Mutations in a minibinder directed against a DHHA1 domain protein

The target was a DHHA1 domain protein from Faecalibacterium duncaniae, and the sequence used may represent a single domain of it.

Target sequence: MEASFVAVQVGSGVNISARSLGAVNVQVIMESLGGGGHQTMAAAQLKHITPEAARARIQTAIDQYRESQKKPLSKNEPESRKKEKQG

Starting sequence of the 93-residue minibinder: MTIAEFYLETFKDHKEDFASTIDDPDIVVGAYIEVGEQVLELIKKLVEEEGDSEELEEIAKRLESEINDYKEKNPESYKKYKESGGKAIWIVI

Predicted structure:
């Protein structure tokens, strides 16, 4: 339990609000979506997108952030990547 | 901070964020209610997982009552939000 994201449909797009306790840098996550802010409070706006598609974009941004926080990328097994598991 | 406290604190913070950045008050009201129901559902799951936490059960009851009161105080805004096809999604990690 480190961060919270809310996506609200506004017009044809979605407004995203992000908050964290500090360990997750939501600024980095929201910047990858074209937004910005600070380590514990950030936002982004996605144009011409449904809330369901925005959920997927947010999850991808979160997954990429988590991957970037791992120092070694030592994935020795060829199966599906359980290292991003899991969270 | 407990998981429930985190959910409640960030829910409050998100409400303030939307109230300050969204010009349509019906969207602000609707998003608050819809996210609140999602927060409540997650807290109810924590109650089930903890099994016998009277504190978590009380938190869930108070949040549910708060959401229902908010719907009752804002019936026109909530109705307009739903009729416009409004949608809000909450994600926690």
């Amino acid at each position: 339990m480190e961060a919270s994201f809310v996506a609200v449909q506004v017009g044809s797009g979605v407004n995203i609000s992000a908050r964290s306790l500090g360990a997750v840098n939501v600024q980095v996550i929201m910047e990858s979506l074209g937004g910005g802010g600070h380590q514990t409070m950030a936002a982004a706006q996605l144009k011409h997108i449904t809330p369901e598609a925005a959920r997927a974009r947010i999850q991808t941004a979160i997954d990429q952030y988590r991957e970037s926080q791992k120092k070694p990328l030592s994935k020795n097994e060829p199966e599906s990547r359980k290292k991003e598991k899991q969270g | 901070m407990t998981i429930a406290e985190f959910y409640l604190e960030t829910f409050k913070d998100h409400k303030e964020d939307f109230a300050s950045t969204i010009d349509d008050p019906d969207i602000v009201v609707g998003a608050y209610i819809e996210v609140g129901e999602q927060v409540l559902e997650l807290i109810k799951k924590l109650v089930e997982e903890e099994g016998d936490s009277e504190e978590l059960e009380e938190i869930a009851k108070r949040l549910e009552s708060e959401i229902n009161d908010y719907k009752e105080k804002n019936p026109e805004s909530y109705k307009k939000y739903k009729e416009s096809g409004g949608k809000a999604i909450w994600i926690v990690i």

The site on the target comprised the strand from E2 to V10, neighbouring strand residues including N15, S17 and R19, loop residues M1, L21 and V24, and a helical face bearing P51, R55, I58, I62 and R66. The binder's C-terminal strand paired with the target's first strand, while its first two helices lay across the sheet. All structures and binding effects described here were computed, and none was measured experimentally. Each mutant of the binder was made from and compared with the reference, meaning the best design up to that point.

D13L was predicted to improve binding. In the binder's first helix, D13 had rested against target R19 and formed a salt bridge with it, whereas leucine kept only the packing. Leucine may suit the aliphatic stem of arginine and favour the helix, and binder D17 already offered R19 a charged partner. This mutant became the reference.

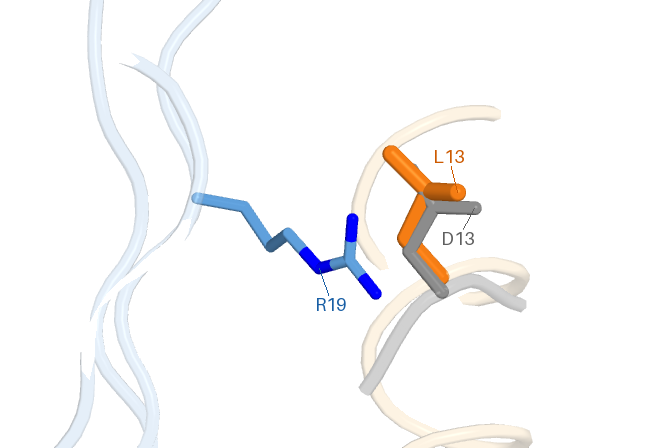
D13L beside target R19, with the old side chain in gray, the new one in orange and target residues in blue. Here and below, any dashes link polar atoms that lie close in one sampled model; the text goes by what most predictions agree on, which may be fewer bonds.

I89K, in the binder strand, was predicted to impair binding. The backbone hydrogen bond to target A7 survived, but isoleucine's packing against target P51 and R55 was lost, and the lysine lay near the like charge of R55. Lost nonpolar contact and repulsion probably both contributed.

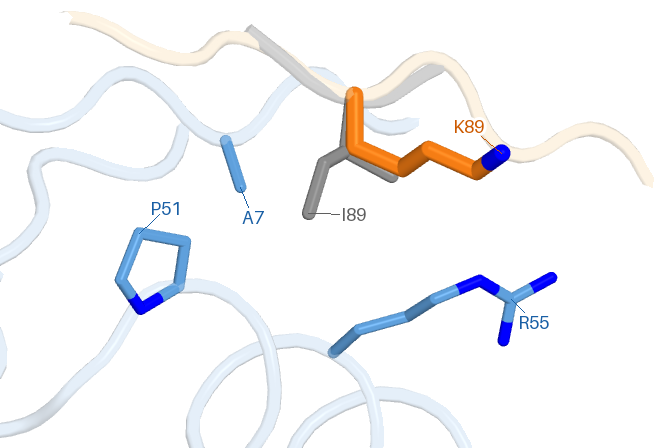
I89K with target A7, P51 and R55.

E57K left predicted binding essentially unchanged and was not retained. Neither side chain at this position in the binder's third helix made lasting contact with the target, consistent with tolerance of the charge reversal.

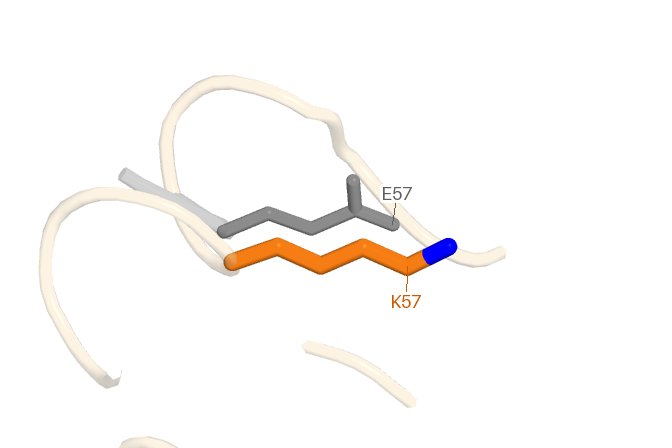
E57K, with no target residue near enough to be drawn.

D17E also had no appreciable effect on predicted binding. Like aspartate, glutamate in the first helix lay against target S17 and formed a salt bridge with target R19. The extra methylene apparently added little, and D17 was kept.

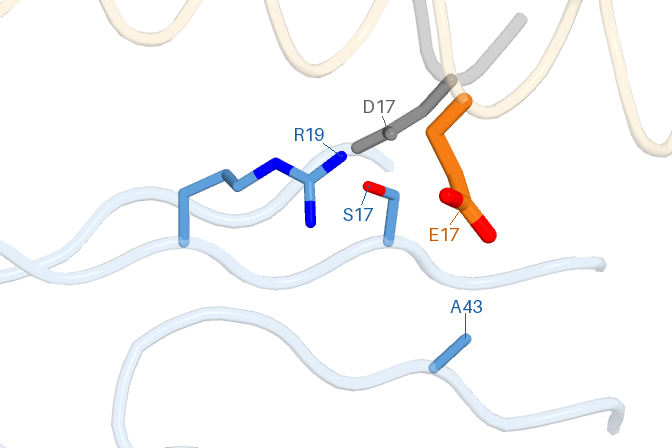
D17E with target S17, R19 and A43.

For D17P+I93T, the prediction was impaired binding. Proline touched target R19 but gave up the salt bridge and the contact with target S17, and it may have strained the helix. At the binder's C terminus, threonine made new hydrogen bonds to target E2 and R66 but lost isoleucine's packing against target F5 and R66. Either substitution could have been responsible.

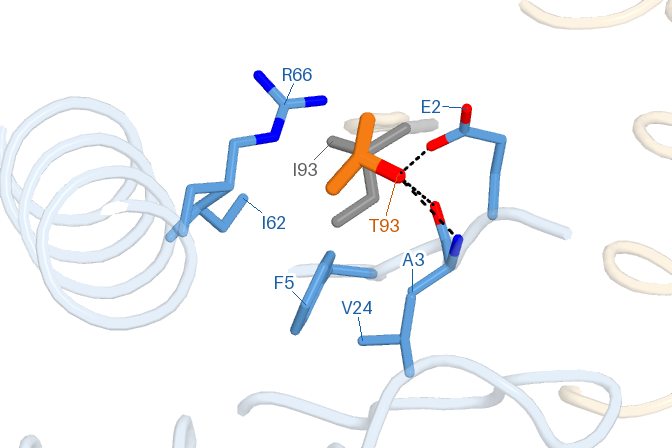
I93T with target E2, A3, F5, V24, I62 and R66.

L13W+I27L+A31F was predicted to impair binding severely. Each new residue kept its predecessor's partner on the target: W13 met R19, while L27 and F31 in the second helix met V10 and V8. The contacts therefore did not explain the result, although the bulky aromatic rings may have crowded positions that suited smaller side chains.

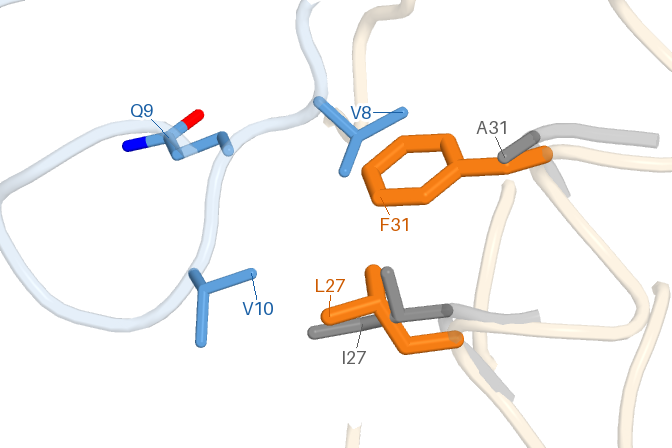
I27L and A31F with target V8, Q9 and V10.

T10S+T21D+A88I was likewise predicted to impair binding strongly. In the first helix, S10 only grazed target S4, against which threonine had packed, and D21 gained a hydrogen bond to target N15. I88, in the strand, scarcely reached the target. Meanwhile binder I22 and I27 lost contact with target V10, and binder A31 with target V8. This suggested displacement of the second helix and preceding loop, though no single mutation could be blamed.

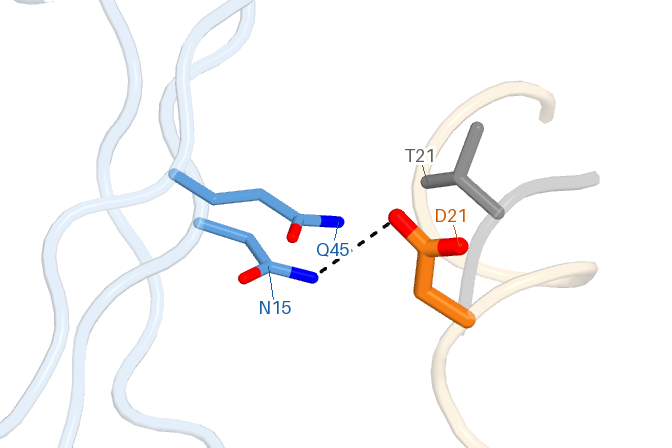
T21D with target N15 and Q45.

I93D alone was predicted to impair binding. Aspartate formed a salt bridge with target R66 and still touched target I62, but it lost the packing against target A3 and F5 and the backbone pairing with target E2. The new ion pair apparently could not compensate for removing a hydrophobic side chain from between the target's strand and helix.

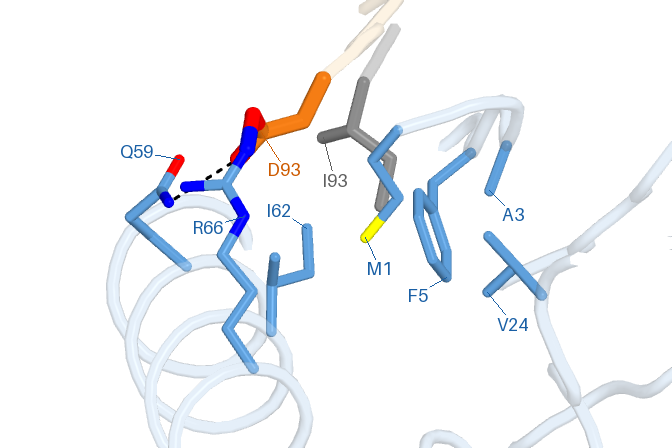
I93D with surrounding target residues, including A3, F5, I62 and R66.

I3E+I67L was predicted to improve binding. Position 3, at the start of the first helix, only brushed target M1 with either side chain, and position 67, in the third helix, had no persistent target contact. Elsewhere, binder F6 gained contact with target S4, and binder E9 and T10 with target L21. An indirect effect on the stability or seating of the helices was plausible, but the two contributions were not separated. Both mutations entered the reference.

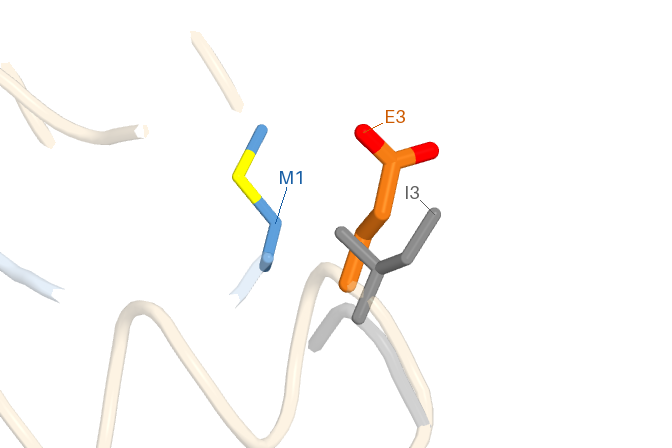
I3E beside target M1.

A large impairment of binding was predicted for T10N+F18M+K87N. N10 hydrogen-bonded to target S4 in place of threonine's packing against S4 and L21. M18 kept contact with target V8 but lost target V6, which the phenyl ring had also covered. In the strand, N87 preserved the backbone bond to target Q9 and the contact with target P51. Binder M1 and E9 also left target L21, so looser packing of the first helix was a possible cause.

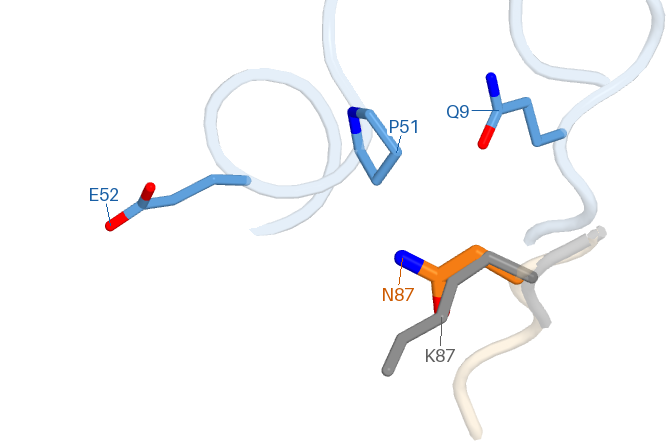
K87N with target Q9, P51 and E52.

V92A was predicted to impair binding. Valine in the binder strand had touched target M1 and S4, whereas alanine reached only M1, and the hydrogen bond from binder W90 to target S4 also disappeared. The β-branched valine probably provided both fuller packing and a stronger preference for the strand conformation.

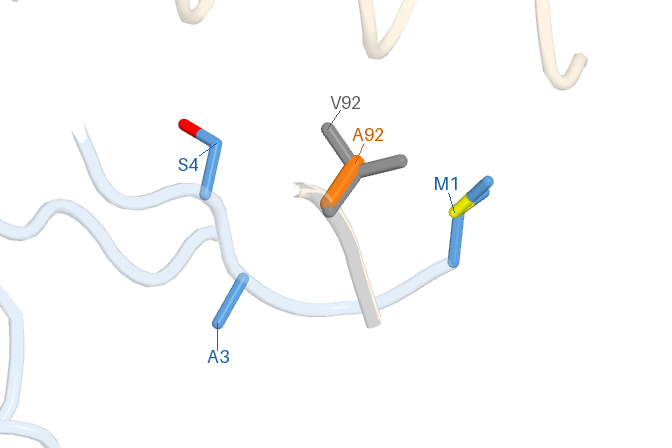
V92A with target M1, A3 and S4.

With F6L+H14N+F18R, all in the first helix, binding was predicted to be greatly impaired. F6 had covered target M1 through S4 as well as L21, but leucine reached only L21. H14 had hydrogen-bonded to target S4 and S17 and packed broadly across the sheet; asparagine lost those bonds and touched only target V6 and R19. R18 still met target V6 and V8, but placed a charge on this nonpolar patch. Each change was a plausible liability.

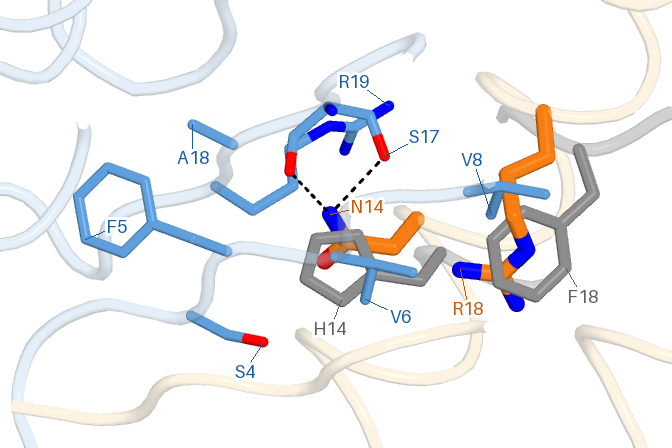
H14N and F18R with target S4, F5, V6, V8, S17, A18 and R19.

F6L+L13Q+V35L was predicted to impair binding. Leucine at position 6 again retained only target L21, while Q13 and L35, the latter in the second helix, kept their respective contacts with target R19 and V6. The shrunken footprint at position 6 was the most visible change, although F6L was never tested alone.

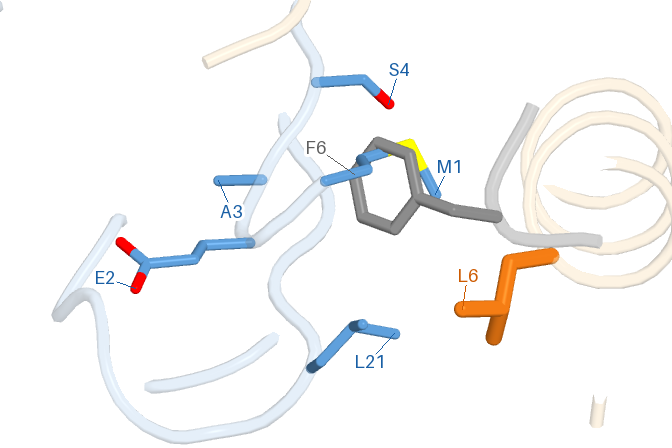
F6L with target M1, E2, A3, S4 and L21.

The conservative mutation K87R was predicted to impair binding. Arginine maintained the backbone bond to target Q9 and the packing on target P51, so local contacts offered no explanation. Farther away, binder E9 and T10 lost target L21 and binder I93 lost target V24, perhaps reflecting a small shift of the whole binder.

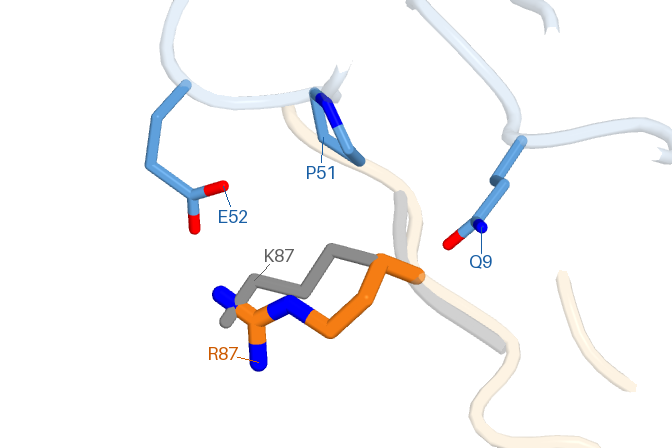
K87R with target Q9, P51 and E52.

T10S+S77N+W90F was predicted to improve binding. S10 hydrogen-bonded to target S4, replacing threonine's packing against S4 and L21. In the strand, F90 lost tryptophan's hydrogen bond to target S4 but packed against both S4 and V6, and neighbouring binder I91 gained contact with target F5. Position 77, in the fourth helix, stayed clear of the target. Serine may have taken over the polar role while the smaller ring fitted more closely, but neither effect was isolated. Since T10S had also appeared in a strongly impaired mutant, its accompanying mutations evidently mattered. All three were carried into the reference.

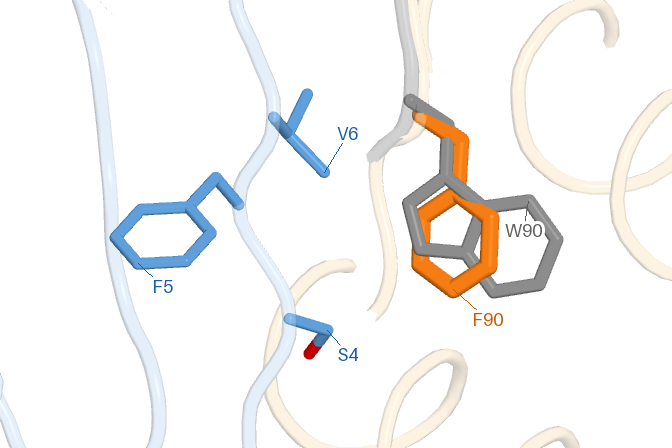
W90F with target S4, F5 and V6.

F18Y produced no clear change in predicted binding and was not adopted. Tyrosine covered target V6 and V8 as phenylalanine had, suggesting that the ring supplied the useful contact and the hydroxyl was merely tolerated.

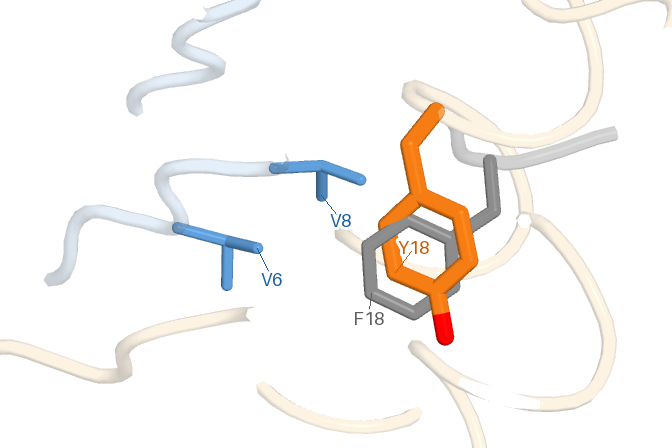
F18Y with target V6 and V8.

E3F+L13M+F90L was predicted to impair binding substantially. F3 packed against target M1, which glutamate had only skimmed, and M13 kept the contact with target R19. L90, however, made only marginal contact with target S4 and V6, and the hydrogen bond between binder S10 and target S4 was lost. Removing the ring at position 90 may have loosened this region, though the other mutations could have contributed.

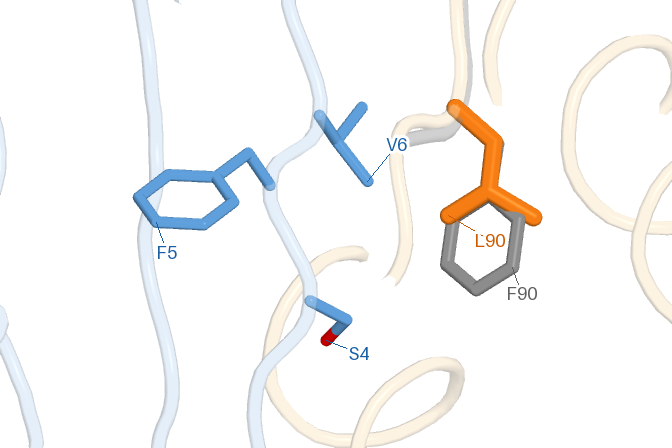
F90L with target S4, F5 and V6.

The best design overall was the last reference, I3E+T10S+D13L+I67L+S77N+W90F. Its predicted binding was much improved over the start, and its interface was modelled with confidence.

Final sequence: MTEAEFYLESFKLHKEDFASTIDDPDIVVGAYIEVGEQVLELIKKLVEEEGDSEELEEIAKRLESELNDYKEKNPENYKKYKESGGKAIFIVI

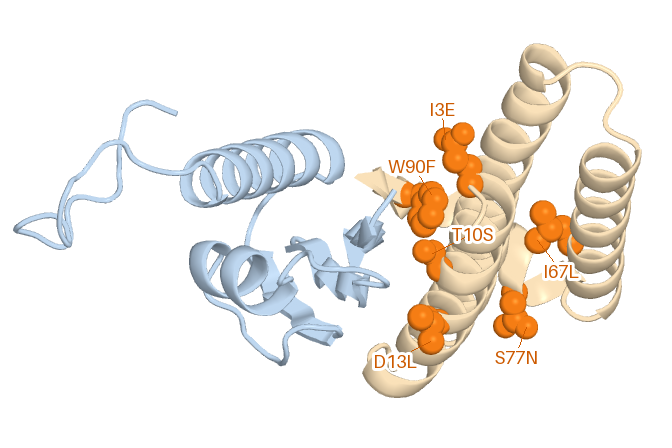
The final complex, with the target in pale blue, the binder in pale orange and side chains that differ from the start as orange spheres.

Taken together, the predictions favoured a binder strand that paired with the target backbone through K87, I89, I91 and I93 and presented hydrophobic side chains to the target's helical face. Isoleucine was preferred to lysine at 89, beside target P51 and R55, and to aspartate at 93, beside target F5 and I62. Valine was preferred to alanine at 92, and lysine to arginine at 87.

On the sheet, the favoured designs had aromatic binder residues at 6, over the target's N terminus and L21; at 18, over target V6 and V8; and at 90, over target S4 and V6. They kept H14 bonded to target S4 and S17, with S10 also bonded to S4 in the best design. Target R19 was best served by leucine at 13 alongside either acidic residue at 17, and binder I22, I27, A31 and V35 covered the target's valines. Apart from F18Y and the substitutions at 13 and 17, the evidence for these sheet positions came from combined mutants or unchanged contacts and was less certain. The predictions argued against trading hydrophobic packing in the strand for charge and, more tentatively, against replacing the aromatic rings with non-aromatic side chains, putting proline in the first helix or adding bulk at 31 and 88.